Mutating a nanobody against a leucine-rich repeat protein

The target is a leucine-rich repeat protein from Bacteroides acidifaciens: MPLGIFQQCQNLTTVTLGSDCESLSDYCFDGCPLQHIYVKAVIPPVCQSNTFSGTENIFADCMLHVPVESLPIYRNHPTWKQFQHIKMSEATGI

The starting nanobody, numbered sequentially along the chain, is: EVQLVESGGGLVEAGGSLRLSCVASGLGDRAVAQAWFRQVPGQEREFVSHIIVRDGAAYYADSVKGRFTISRDNAKNAMYLQMNELKPDDTAVYYCAALLRIRATAYGSRYRWFWGQGTQVTVSS

Co-folded model of the target and the binder:
């Protein structure tokens, strides 16, 4: 992961991971003050041991938005379940 | 065309074992996950276990981890749940489920859960 990407992360509060995202590298969010992560992938991306390392309190503070069909899968995934705030990203609040 | 049929439920004493089976048809190559859920009347369906089709990874709810084992037999289009050390709290209707890709569009793929009819598991004390 190039260091230049992390320099730009100081202003990154929202990220969207595309539906074809299959994996996340170690430290890919290092130094990013993320408040929202939108994951479009129906199957949770594979994480490494340090994917979320270098993020301050991400599991406590960041809202994870997942496809409505995938909510049970994300909530029971060993890494992604650590997010304390998981909600559906589809507009199903009718 | 998609059909999921559970079997193997029944009455068992606490500490006993059951093996649930799910035979699926109509999945083709569209299934991305297969799962077991359970439901007690008046409560929402609860996740029990699932398998990711692309890599075979299996995951479990904390309440069943170490006691339940999910497996698949691709040749028979069958999925199993081996339930050991059963407790009265495991009493529920168990549903086989599959998450299928039902359509690819310019805006991405659409997915839907397909459900079996359920099989009753009752664990007496």
């Amino acid at each position: 992961m190039p260091l230049g990407i992390f320099q730009q992360c100081q202003n990154l509060t929202t990220v969207t991971l595309g539906s074809d995202c299959e994996s996340l590298s170690d430290y890919c969010f290092d130094g990013c003050p993320l408040q929202h992560i939108y994951v479009k992938a129906v199957i949770p991306p594979v994480c490494q041991s340090n994917t979320f390392s270098g993020t301050e309190n991400i599991f406590a503070d960041c809202m994870l938005h997942v496809p409505v069909e995938s909510l049970p899968i994300y909530r029971n995934h060993p890494t992604w379940k650590q997010f304390q705030h998981i909600k559906m990203s589809e507009a199903t609040g009718i | 065309e998609v059909q999921l049929v559970e079997s193997g439920g029944g009455l068992v004493e606490a500490g006993g074992s059951l093996r649930l089976s799910c035979v699926a048809s109509g999945l083709g190559d569209r299934a991305v996950a297969q799962a077991w859920f359970r439901q007690v009347p008046g409560q929402e369906r609860e996740f029990v276990s699932h398998i990711i089709v692309r890599d075979g990874a299996a995951y479990y709810a904390d309440s069943v981890k170490g006691r339940f084992t999910i497996s698949r037999d691709n040749a028979k289009n069958a999925m199993y749940l081996q339930m050991n050390e059963l407790k009265p709290d495991d009493t529920a209707v168990y549903y086989c489920a599959a998450l299928l890709r039902i359509r690819a569009t310019a805006y991405g793929s659409r997915y839907r859960w397909f459900w079996g009819q359920g099989t009753q598991v009752t664990v007496s004390s």

All structures and binding effects described here are computer predictions, not measurements.

The first trial puts L99F+Y111W into the nanobody's CDR3, and predicted affinity is much lower. In the starting design, our template, L99 grazes the target's V42, E69 and I73, while Y111 rests on V42. Both replacements are bulkier and may crowd this patch, but the variant has no reliable pose to confirm that.

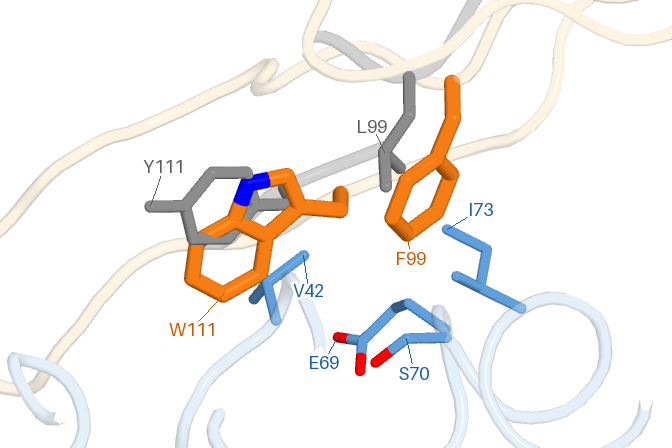
L99F+Y111W near target V42, E69 and I73, with old side chains in gray, new ones in orange and target residues in blue. Each close-up shows one of several predicted models, with close polar atoms joined by dashes; the discussion ignores those that don't recur across predictions.

Y59D+Y111L is predicted to weaken binding sharply. Y59, in CDR2, normally lies against the target's H77 and P78, and a short, charged aspartate offers them little packing surface. Leucine also removes the aromatic ring beside target V42. The variant cannot be placed with confidence, and either loss could be responsible.

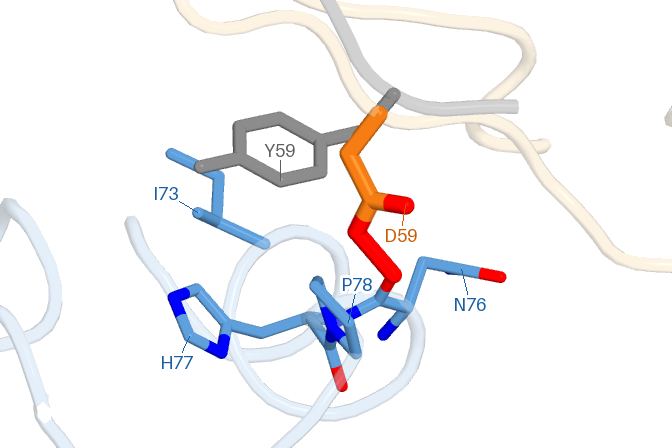
Y59D beside target N76, H77 and P78.

With Q34L+I52S, the modelled interaction gets stronger. Position 34, in CDR1, makes no lasting target contact before or after. In CDR2, I52 packed against target I43, which serine only brushes, while nearby R54 now settles against target E22. A smaller residue may let the loop shift, though neither mutation can be credited alone. Both enter the template.

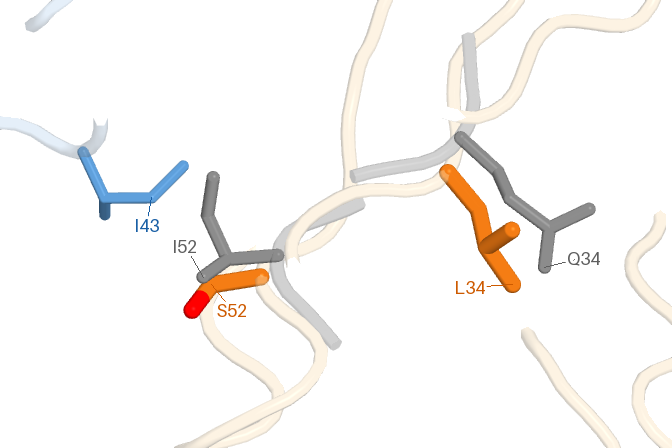
Q34L+I52S, shown with target I43.

Next comes R54H+L99V, for which predicted affinity is far lower and the pose uncertain. Histidine lacks the reach and dependable positive charge that suit R54 to the target's acidic E22. Valine shortens a side chain that only just reaches target V42, E69 and I73. The template stays as it is.

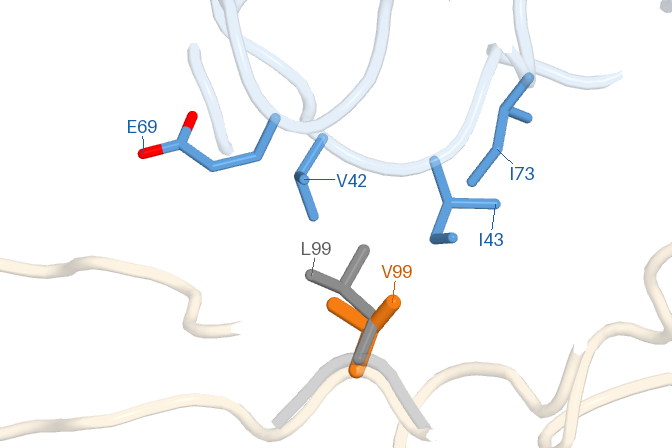
L99V laid onto the earlier design's pose, near target V42, E69 and I73.

V32P, in CDR1, leaves predicted affinity essentially unchanged. Proline packs against target I43 as valine did, and the nanobody's L99 gains a firmer contact with target V42. Either compact nonpolar residue seems to serve here, and the template keeps valine.

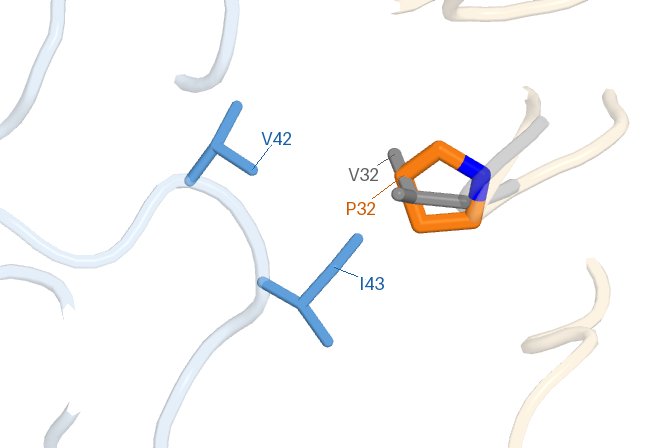
V32P next to target V42 and I43.

The modelled interaction becomes much weaker with A33I+S109G. A33, in CDR1, lightly touches target I43 and I73, and there may be no room for a larger residue. S109, in CDR3, has no steady target contact, but glycine could loosen the loop. Without a credible pose, both ideas are conjecture.

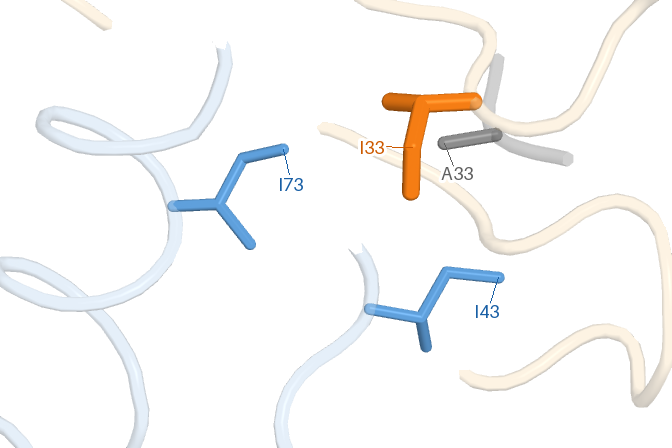
A33I near target I43 and I73.

Y59R+W113F brings a large drop in predicted affinity, with no dependable pose. In the template, W113 of CDR3 hydrogen bonds to the backbone of target E69 and packs against target I73. Phenylalanine has no ring NH to donate such a bond. Arginine, meanwhile, replaces the flat ring against target H77 and P78 with a flexible, charged chain.

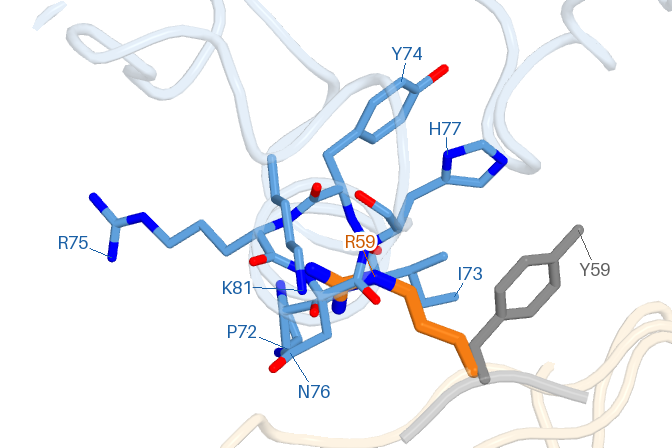
Y59R laid onto the earlier design's pose, near target N76, H77 and K81.

Pairing two CDR2 mutations, S52R+Y59D, is predicted to weaken binding greatly. The small S52 sits just within reach of hydrophobic target I43, plausibly an awkward place for a long, charged arginine. Aspartate again removes the ring that meets target H77 and P78. No trustworthy pose emerges to separate the effects.

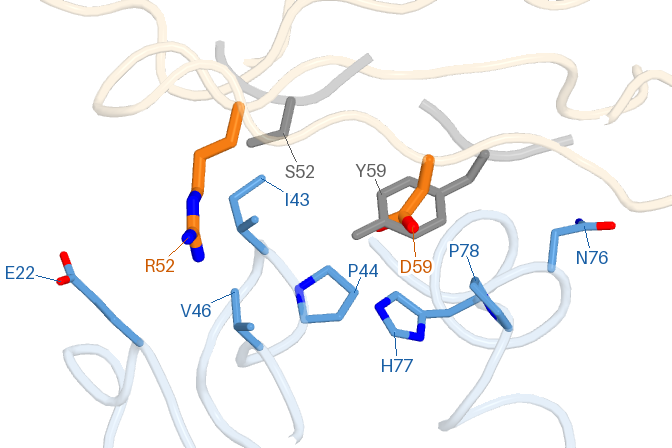
S52R+Y59D with target I43, H77 and P78.

For Y111K alone, predicted affinity is much lower and the nanobody's placement is unclear. Tyrosine lays a broad ring against the target's nonpolar V42, and a thin, charged lysine is probably a poor substitute. This time the loss can be assigned to position 111.

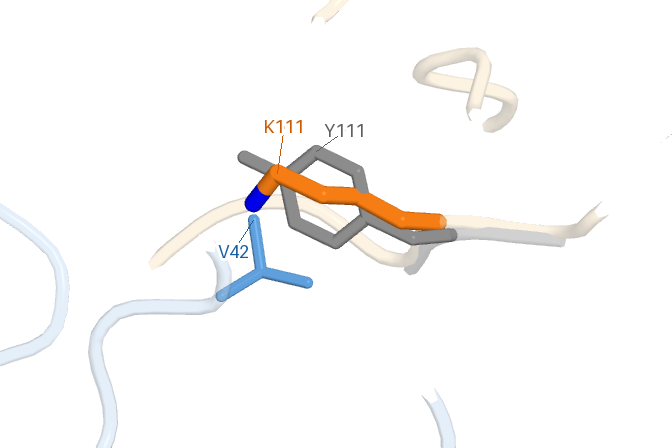
Y111K laid onto the earlier design's pose, beside target V42.

S52N+Y111R makes the modelled interaction far weaker, again without a settled pose. Asparagine brings a polar amide to the light contact with target I43, and arginine puts a charge where tyrosine covered target V42. Given the lysine result, Y111R may be enough to explain the drop.

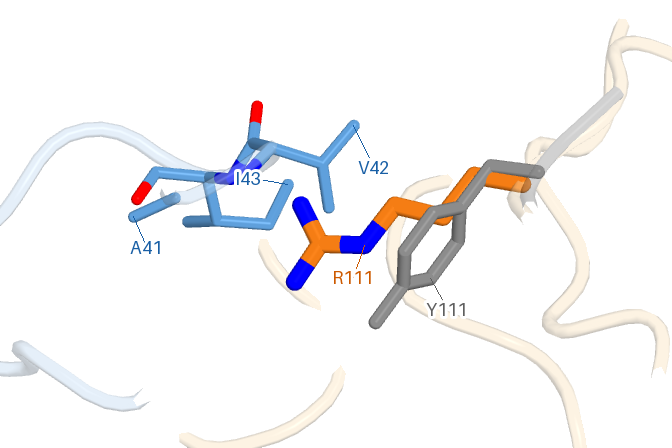
Y111R laid onto the earlier design's pose, near target A41, V42 and I43.

Predicted affinity is lower with D55V+Y59V, both in CDR2. Position 55 only skims target V46, whether it is aspartate or valine. V59 keeps the contact with target H77 but loses the one tyrosine made with P78. That points to valine being too short, although D55V may contribute.

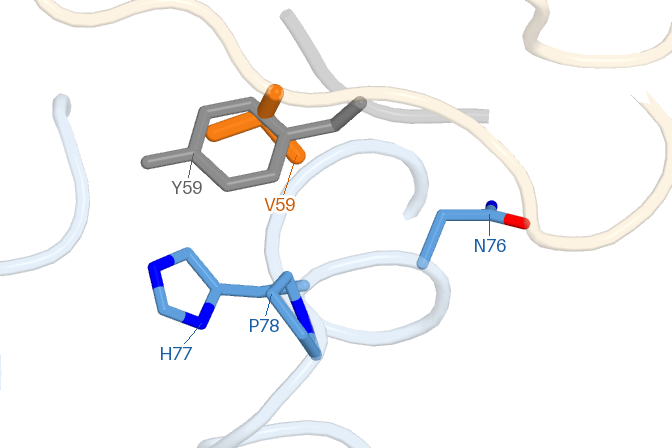
Y59V beside target H77 and P78.

L99P is predicted to weaken binding severely and yields no reliable pose. Leucine's contacts with target V42, E69 and I73 are faint, so their loss seems an incomplete explanation. Proline also restricts the backbone and removes its NH, which could distort the base of CDR3.

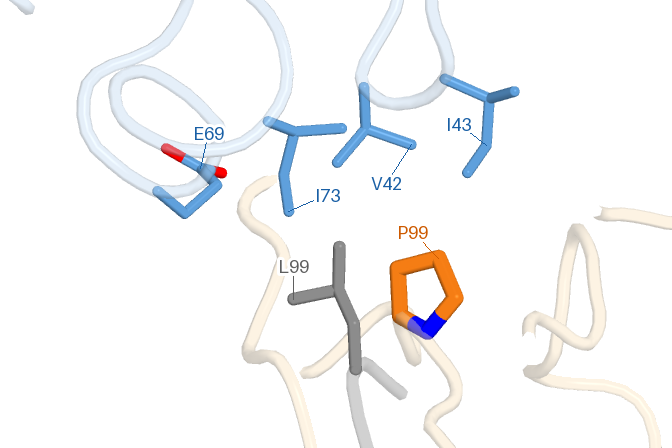
L99P near target V42, E69 and I73.

With H50V+Y107G, predicted affinity is much higher. Position 50, in CDR2, packs against target I73 both before and after, but nonpolar valine may suit that isoleucine better than polar histidine does. Position 107, in CDR3, has no steady target contact in either form, though glycine could change how the loop folds. The contacts cannot apportion the gain, and both mutations join the template.

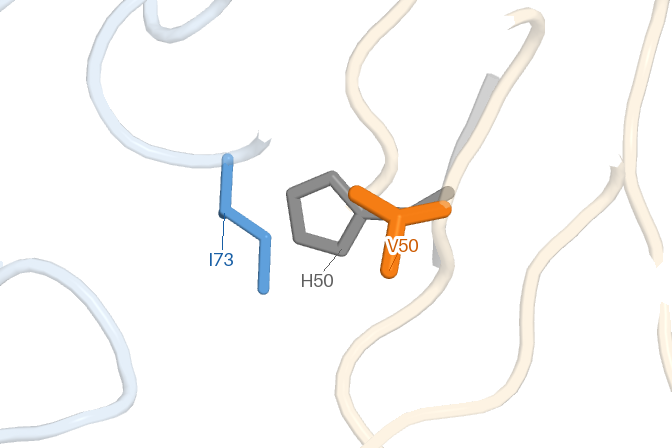
H50V against target I73.

On this template, S52R+R103Y makes the modelled interaction much weaker. Where serine just reached target I43, arginine packs against it and hydrogen bonds to the backbone of target P44. Position 103, in CDR3, stays without a lasting target contact. The added contacts do not explain the loss, which might reflect the cost of confining a charged side chain or an indirect effect of R103Y.

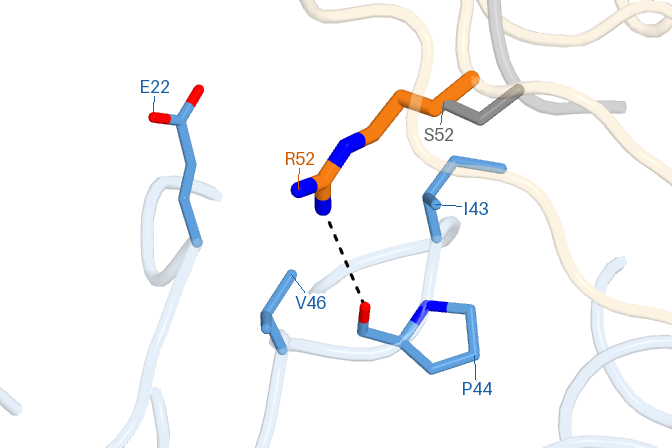
S52R near target I43 and P44.

A33W+Y111I lowers predicted affinity a great deal. Tryptophan packs against target I43 and I73, where alanine now only grazed I43. I111 retains target V42 but loses the contact tyrosine makes with E69 in this template. Elsewhere, the nanobody's L99 and W113 gain packing on target E69, while its V50 and R54 lose target I73 and E22, respectively. The bulky tryptophan may be prying CDR2 away, but the mutations are not separated.

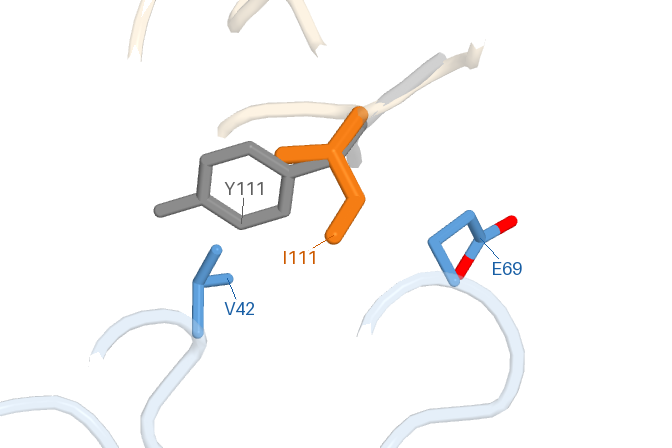
Y111I near target V42 and E69.

L99I is predicted to weaken binding markedly. Isoleucine packs against target V42 and E69, which leucine touched only lightly, along with I73, so closer contact does not account for the result. Isoleucine branches nearer the backbone, and leucine's particular shape may matter for seating CDR3.

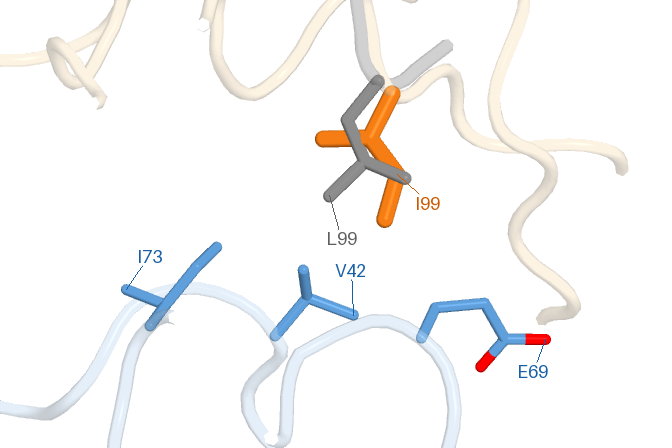
L99I among target V42, E69 and I73.

When L99F is tried by itself, predicted affinity is far lower and no convincing pose forms. A rigid ring may not fit where leucine skims target V42, E69 and I73. Together with the valine, proline and isoleucine variants, this suggests that being hydrophobic is not enough at position 99.

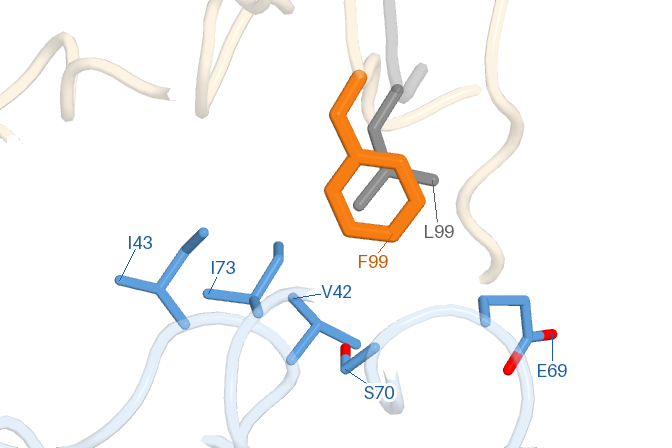
L99F among target V42, E69 and I73.

S52V makes the modelled interaction stronger. Valine packs against target I43, turning serine's marginal touch into a nonpolar contact. The original isoleucine packed there too, but was never compared directly with valine, and its replacement came together with Q34L. Valine may supply useful surface with little bulk, and it is carried into the template.

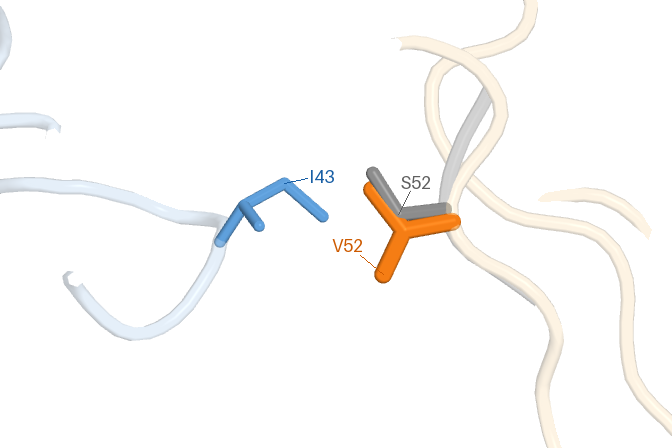
S52V against target I43.

The best design overall therefore differs from the start by Q34L+H50V+I52V+Y107G. Its predicted affinity is much higher, and its interface is modelled with confidence.

Its sequence is: EVQLVESGGGLVEAGGSLRLSCVASGLGDRAVALAWFRQVPGQEREFVSVIVVRDGAAYYADSVKGRFTISRDNAKNAMYLQMNELKPDDTAVYYCAALLRIRATAGGSRYRWFWGQGTQVTVSS

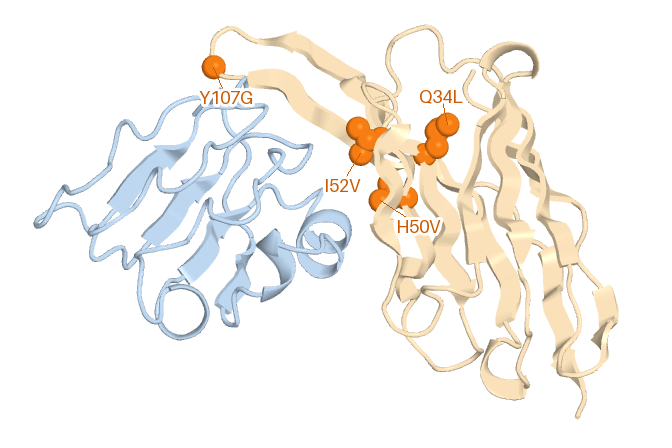
The whole final complex, with the target in pale blue, the nanobody in pale orange and side chains that differ from the start as orange spheres.

For this target, the predictions favor compact nonpolar side chains against its I43 and I73. The nanobody provides V32 and V52 for the former and V50 for the latter, with proline also tolerated at 32. Aromatic residues surround them: Y111 on target V42, W113 on I73, Y59 on H77 and P78, and the framework's F37 and F47 on P72, with F47 also reaching N76.

Polar contacts complete the modelled interface. The nanobody's R54 and D62 form salt bridges with target E22 and K81, respectively, while its W113 and R110 hydrogen bond to the backbone of target E69 and T92. These positions appear to call for a complementary charge or a hydrogen bond donor, though none was mutated alone. L34 and G107 are worth retaining as members of favorable pairs, despite having no steady target contact.

The predictions argue most directly against replacing the nanobody's L99 or putting lysine at 111. Evidence from paired mutations also discourages other replacements of Y111, bulk at 33, arginine at 52 and giving up the ring at 59. Extra contacts alone are a poor guide, since several variants gain them while their predicted affinity falls.